User: The target is a PepSY domain-containing protein from Pseudomonadota: MKIRYIAVATAALLFTGAAVAGPQCTDAPQSEWMSQDTMKQNLDDQGYTIKKFKVTSGNCYEIYGMDKGGVKVEIYFNPVNGEVIKEERDD
The starting binder is a nanobody: QVQLQESGGGLVEAGGSLRLSCLGSGLALDIVVVGWFRQAPGKEREFVASIKWSRGRANYADSVKGRFTISRDNAKNTVYLQMSSLKPEDTAVYYCAGFRADLSKVWGQGTQVTVSS

This is the structural model for those sequences.
Amino acid sequence: MKIRYIAVATAALLFTGAAVAGPQCTDAPQSEWMSQDTMKQNLDDQGYTIKKFKVTSGNCYEIYGMDKGGVKVEIYFNPVNGEVIKEERDD
Amino acid sequence: QVQLQESGGGLVEAGGSLRLSCLGSGLALDIVVVGWFRQAPGKEREFVASIKWSRGRANYADSVKGRFTISRDNAKNTVYLQMSSLKPEDTAVYYCAGFRADLSKVWGQGTQVTVSS
Repeated sequence: MKIRYIAVATAALLFTGAAVAGPQCTDAPQSEWMSQDTMKQNLDDQGYTIKKFKVTSGNCYEIYGMDKGGVKVEIYFNPVNGEVIKEERDD
Repeated sequence: QVQLQESGGGLVEAGGSLRLSCLGSGLALDIVVVGWFRQAPGKEREFVASIKWSRGRANYADSVKGRFTISRDNAKNTVYLQMSSLKPEDTAVYYCAGFRADLSKVWGQGTQVTVSS
């Protein structure tokens, strides 16, 4: 899958909060989040191969990697409960 | 560099068992996951089972849970798929695949499994 971004060339759009247009996963404070290590272990147990793991400005745990079937994925998780908020697959 | 060779396929009656082997060189150097996939004629290739090379953690497709077991022998650079309670719908070409951390893949040539009723 390819995601195309249409850049609007007006100066007002280049540096706005629109640059963080990723999903919003939770309003919960980080003290309520499962730890990154716990999240990584849970994903590994489910068969994911994690190439990159990030905390996003939308309060998500985001991974880039592969699912158990070898399909490349980018997934945003709610860090409180591990629920998938958004998933993109490269079939 | 990494090369995979499947063996152990054949013809077997329904309810029977087979063990597939995937022999690989260099698995420990480049490969983080080894998996088995299968493709029946006219169908898309589908996931069967995988094992994390370093930890030995296995994952299975729902259709084979309880009947198939994946395992590894690090000393022999080999991954096995023990298939039991075989059904005609398990008939397919079975492929071994190695997955690298950079998400690239290496595929074997495949071995035919045919389950007769």
Where do they meet?

Advisor: The site spans a helix bearing target Asp44 and Asp45, neighbouring strands bearing Lys51, Met66 and Lys72, and the Lys68–Gly69 loop. The binder's CDR2 forms salt bridges to the aspartates through Lys52, Arg55 and Arg57. Its framework Phe37 and Phe47 cover the loop, while CDR3 lies against the strands. Numbering is sequential along each chain, rather than following an antibody scheme.

All structures and binding effects here are computed, and none has been tested experimentally.

User: What does the binder mutation p.Leu103Tyr do?

Advisor: Computed binding goes up. In CDR3, Leu103 touches target Lys51, Tyr64, Gly65, Met66 and Lys72, and tyrosine keeps all but Tyr64. Elsewhere, binder Ser50 and Lys52 gain hydrogen bonds to the backbones of target Lys68 and Asp44, respectively, suggesting that the whole binder seats better. This mutant becomes the incumbent, the design to beat.

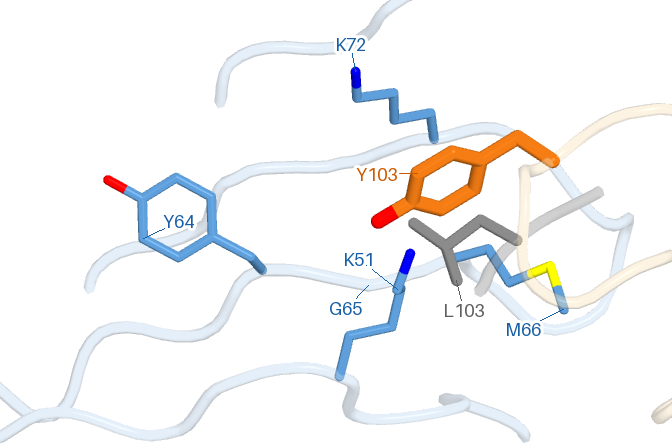
Position 103 with p.Leu103Tyr, the old side chain gray, the new one orange, and target Lys51, Tyr64, Gly65, Met66 and Lys72 blue. Dashes in these pictures mark polar contacts in a single prediction; the text goes by what most predictions agree on, which may be fewer bonds.

User: What about p.Ala28Ser?

Advisor: It is predicted to be harmless, with no real gain. Neither residue at this CDR1 position makes lasting contact with the target, so the incumbent keeps alanine.

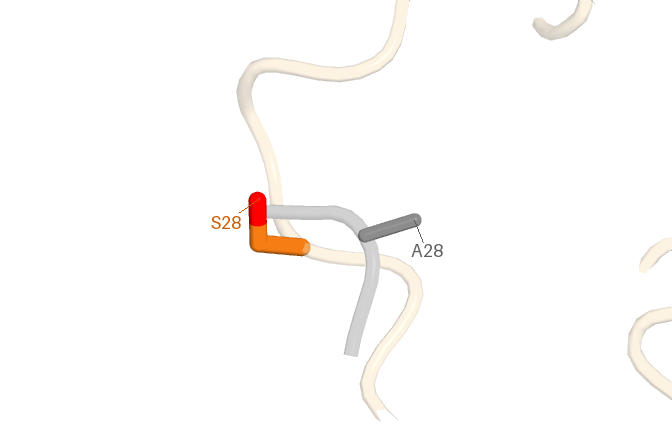
The p.Ala28Ser site, with no target residue near enough to draw.

User: And p.Ser50Gly, in CDR2?

Advisor: The modelled interaction gets weaker. Glycine lacks the hydroxyl that bonds to the backbone of target Lys68. Binder Lys52 also loses contact with target Gly47, and binder Asn59 its bond to the Gln46 backbone, so serine may help position its neighbours. Ser50 stays.

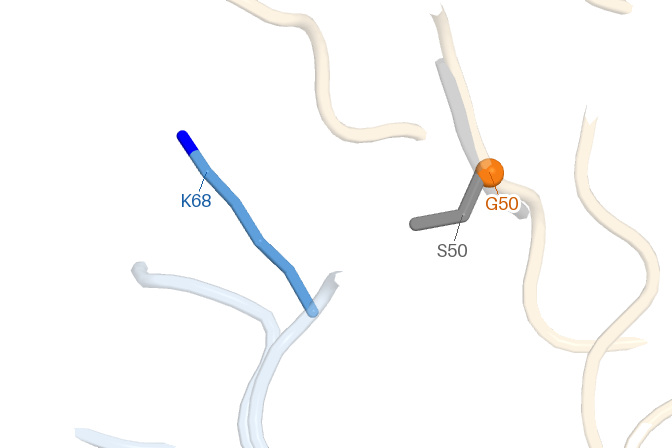
The p.Ser50Gly mutation beside target Lys68.

User: How does p.Asn59Arg fare?

Advisor: It is predicted to destabilize the complex severely. Asn59, in CDR2, hydrogen-bonds to the backbones of target Asp45 and Gln46 and rests against Lys68. With arginine, no reliable binding arrangement emerges. A long cation may fit poorly beside that lysine despite the nearby aspartates. The incumbent keeps asparagine.

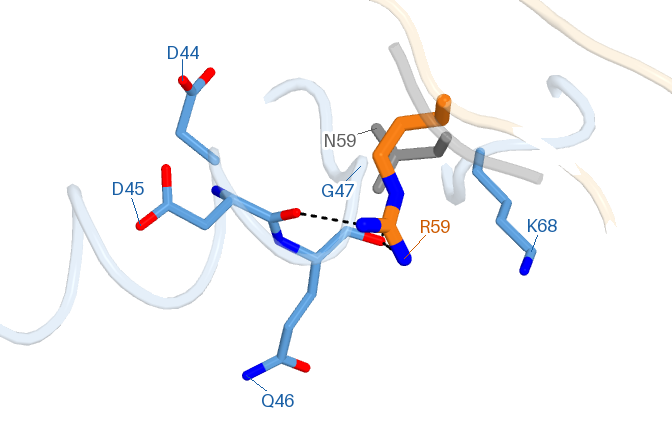
The p.Asn59Arg mutation with target Asp44, Asp45, Gln46, Gly47 and Lys68.

User: What happens with p.Phe99Leu?

Advisor: Computed binding goes down, so Phe99 stays. This CDR3 ring lies over target Met66, Gly69 and Gly70, whereas leucine only grazes the glycines. Glycines leave the backbone exposed, and a flat ring probably covers it better than a branched chain.

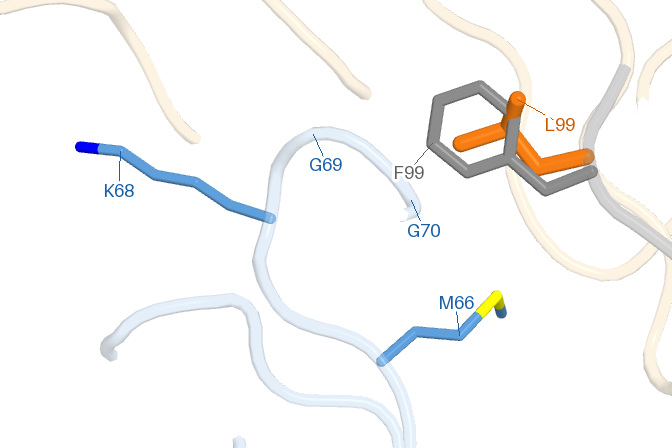
The p.Phe99Leu mutation with target Met66, Lys68, Gly69 and Gly70.

User: And p.Tyr103Trp?

Advisor: The modelled interaction gets much weaker. Tryptophan touches the same target residues as tyrosine, but binder Lys52 loses its contact with target Gly47, and binder Lys105 no longer rests against Gly70. The larger ring may shift the binder. Tyrosine remains.

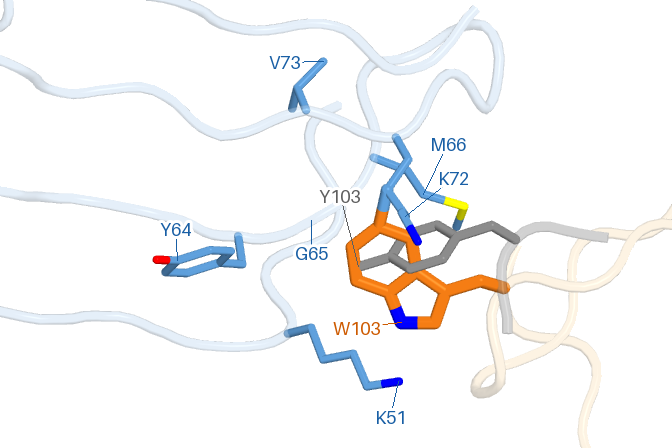
The p.Tyr103Trp mutation with target Lys51, Tyr64, Gly65, Met66, Lys72 and Val73.

User: What does p.Val33Ala do?

Advisor: It is predicted to stabilize the complex. Val33, in CDR1, only brushes target Thr49 and Met66, and alanine makes no lasting contact. However, binder Val32 now reaches Met66, and binder Lys105 bonds to the target's Gly69 backbone. Binder Asn59 trades its bond to target Gln46 for side-by-side contact, and Lys52 loses its bond to the Asp44 backbone. Removing bulk may let neighbours settle closer. The incumbent now carries p.Val33Ala/p.Leu103Tyr.

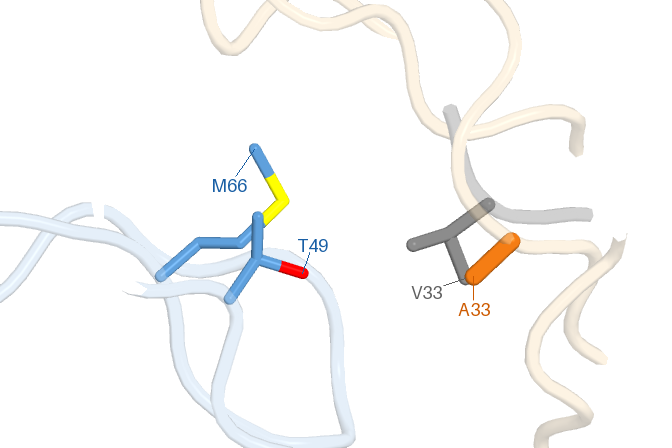
The p.Val33Ala mutation with target Thr49 and Met66.

User: And next door, p.Val32Ile?

Advisor: Computed binding hardly moves. Isoleucine keeps valine's hydrophobic contact with target Met66 and extends to Thr49, without evident benefit. Val32 stays.

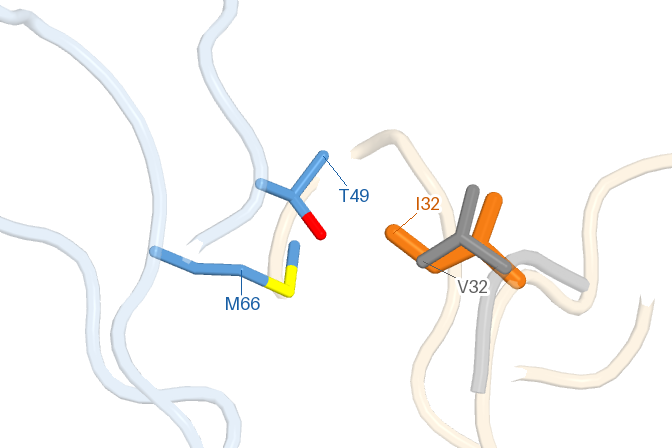
The p.Val32Ile mutation with target Thr49 and Met66.

User: How about p.Tyr103Ser?

Advisor: This is predicted to be harmful and is dropped. Serine still touches target Met66 and Lys72 but misses Lys51 and Gly65. Binder Val32 and Phe99 also lose Met66, and Lys105 its bond to target Gly69. Serine seems too short to support this patch.

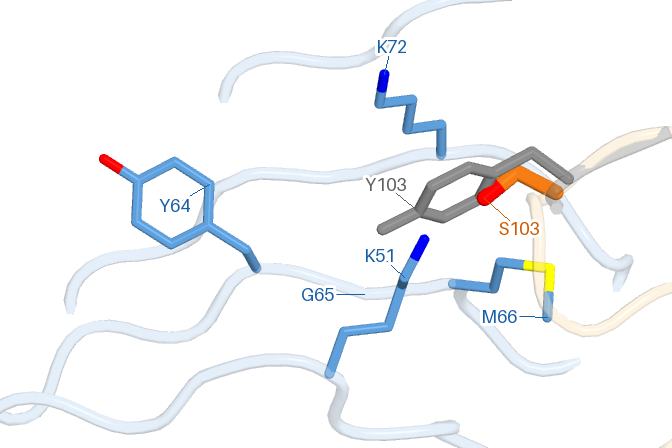
The p.Tyr103Ser mutation with target Lys51, Tyr64, Gly65, Met66 and Lys72.

User: What follows from p.Phe99Arg?

Advisor: Computed binding falls sharply, and the binder finds no dependable placement. A flexible, charged chain is probably a poor substitute for the ring covering target Met66, Gly69 and Gly70. Phenylalanine is kept.

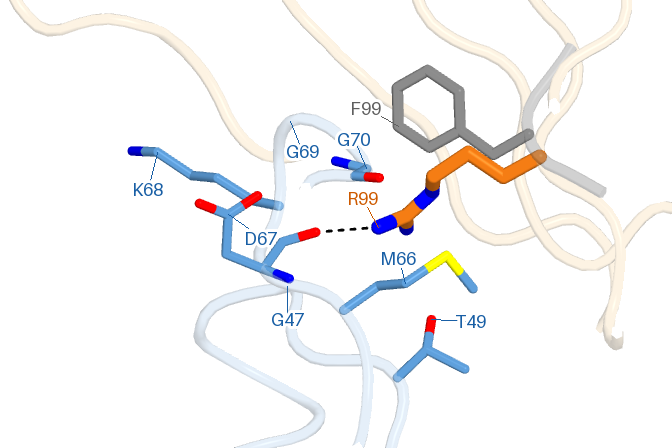
The p.Phe99Arg mutation with target Gly47, Thr49 and Met66 through Gly70.

User: What does p.Tyr103Trp do with Ala33 in place?

Advisor: Again the modelled interaction gets weaker, though less drastically. Both rings touch target Lys51, Gly65, Met66 and Lys72, so the contacts do not explain the loss. Tyr103 stays.

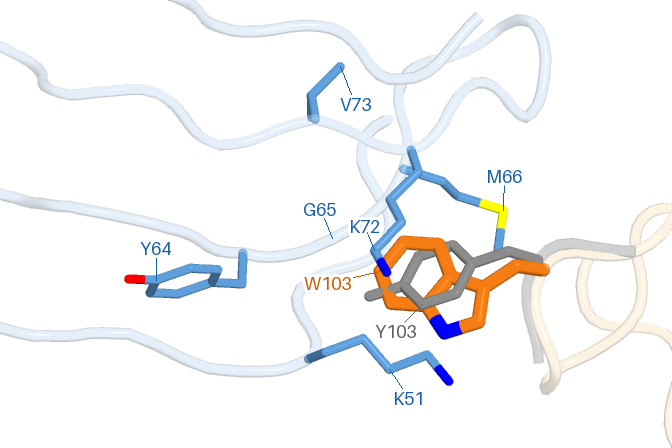
The p.Tyr103Trp mutation with target Lys51, Tyr64, Gly65, Met66, Lys72 and Val73.

User: And p.Ala101Trp, also in CDR3?

Advisor: Predicted binding stays about level. The binder's backbone hydrogen bond to target Lys51 persists, and the new ring touches Thr49 and Lys51. Meanwhile binder Phe99 loses target Met66, perhaps cancelling any gain. The incumbent keeps alanine.

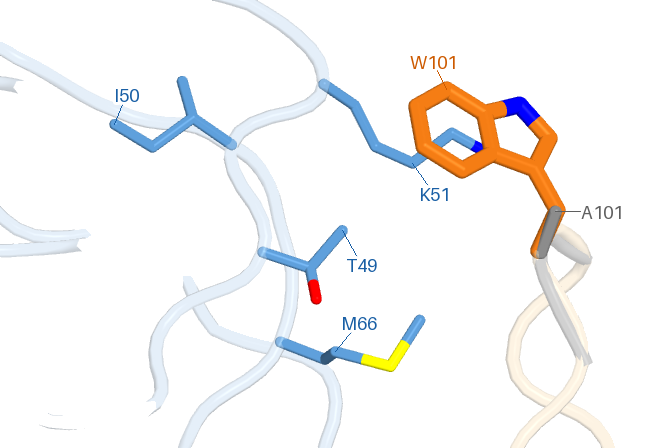
The p.Ala101Trp mutation with target Thr49, Ile50, Lys51 and Met66.

User: How does p.Phe99Met compare?

Advisor: It is predicted to destabilize the complex. Methionine covers target Gly69 and Gly70 but, like leucine, misses Met66. Hydrophobicity alone appears insufficient, and Phe99 remains.

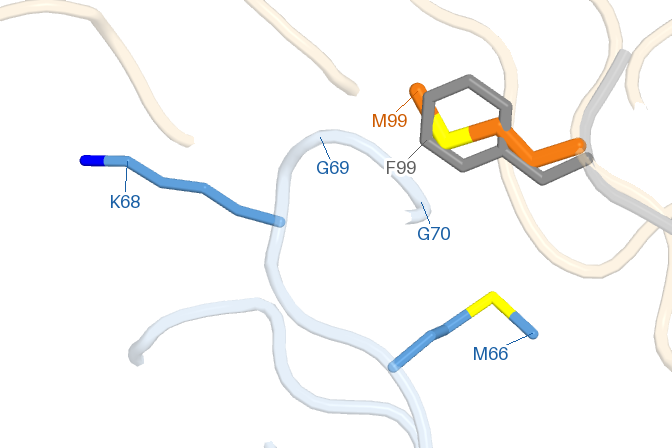
The p.Phe99Met mutation with target Met66, Lys68, Gly69 and Gly70.

User: What about p.Ala101Gly?

Advisor: Computed binding is essentially unchanged. The bond to target Lys51 uses the binder's backbone, which likely explains why glycine, alanine and tryptophan all serve. Ala101 stays.

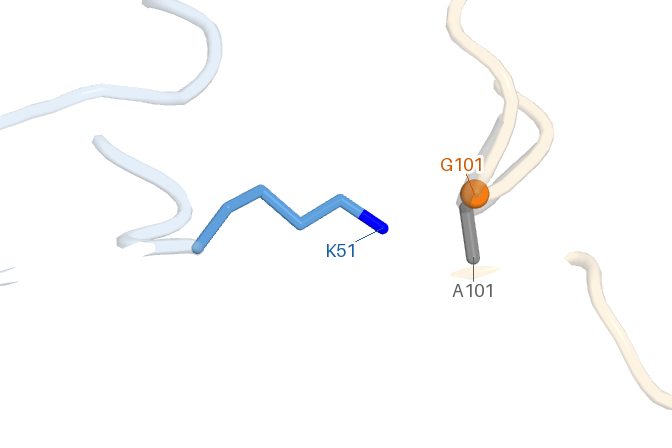
The p.Ala101Gly mutation beside target Lys51.

User: And p.Phe99Tyr?

Advisor: The prediction is that it is harmless. Tyrosine preserves the contacts with target Met66, Gly69 and Gly70, supporting the idea that the ring matters. It also touches Lys68 and bonds to its backbone, but with no clear gain, so phenylalanine stays.

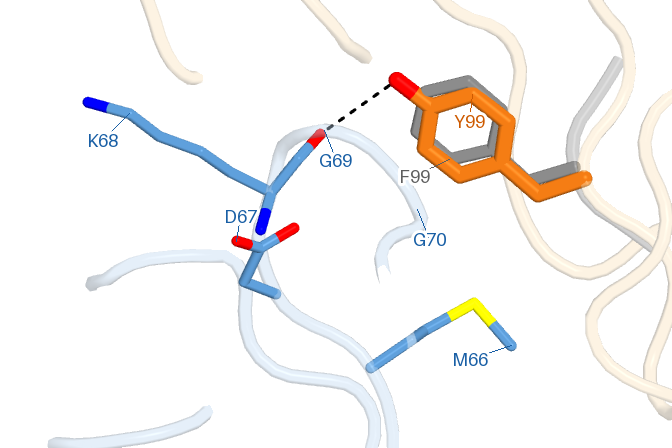
The p.Phe99Tyr mutation with target Met66 through Gly70.

User: What does p.Tyr103Met do?

Advisor: The modelled interaction is about as strong as before. Methionine reaches the same target residues as tyrosine, so suitable reach may matter more here than aromaticity. Binder Lys52 gains a hydrogen bond to target Thr49, while Val32 loses target Met66 and Lys105 its bond to Gly69. The incumbent is unchanged.

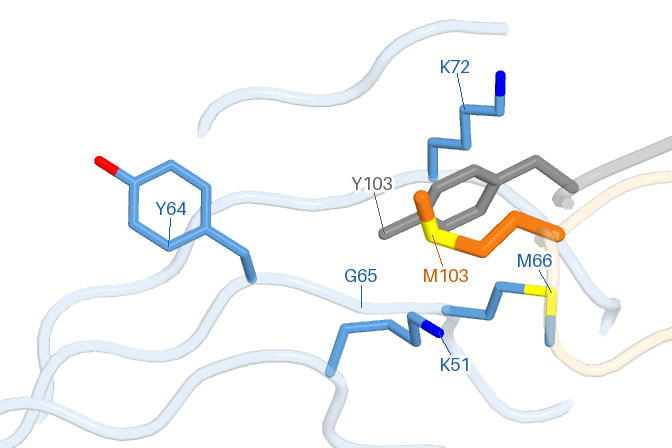
The p.Tyr103Met mutation with target Lys51, Tyr64, Gly65, Met66 and Lys72.

User: And p.Ser50Asp?

Advisor: It is predicted to be very harmful, leaving no credible docked structure. Serine's partner is the backbone of target Lys68, not its charged tip. Aspartate probably cannot replace the hydroxyl as a hydrogen-bond donor, and its charge would be costly to bury. Serine stays.

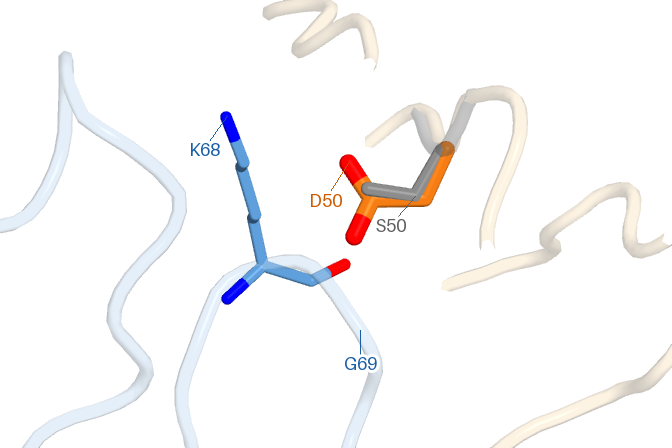
The p.Ser50Asp mutant laid onto the earlier design's pose, with target Lys68 and Gly69.

User: Which design comes out best?

Advisor: The one carrying p.Val33Ala/p.Leu103Tyr. Its computed binding is far better than the starting nanobody's, although its modelled interface is only moderately certain.

Its sequence is: QVQLQESGGGLVEAGGSLRLSCLGSGLALDIVAVGWFRQAPGKEREFVASIKWSRGRANYADSVKGRFTISRDNAKNTVYLQMSSLKPEDTAVYYCAGFRADYSKVWGQGTQVTVSS

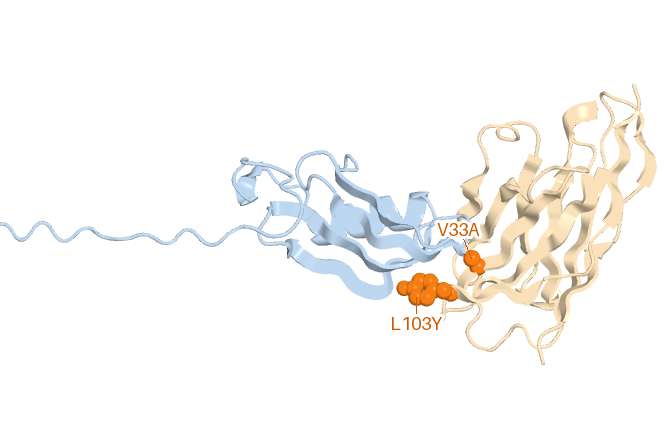
The final complex, with the target pale blue, the binder pale orange, and side chains that differ from the start as orange spheres.

User: What does this target want from a binder?

Advisor: The predictions favor close cover of the target surface around Met66 and the Lys68–Gly70 stretch. Binder position 99 does best with phenylalanine or tyrosine. Position 103 favors tyrosine or methionine, spanning target Lys51 to Lys72. A small alanine suits position 33, beside valine or isoleucine at 32.

The predictions also favor small, neutral hydrogen-bonding residues in CDR2, Ser50 and Asn59, facing target Lys68. Binder Lys52, Arg55 and Arg57 supply positive charge to target Asp44 and Asp45, while Phe37, Phe47, Tyr60 and Lys105 engage the loop region, though no mutant tests these. Positions 28 and 101 appear tolerant.

The substitutions to avoid, by these predictions, are glycine or aspartate at 50, arginine at 59, leucine, methionine or arginine at 99, and serine or tryptophan at 103.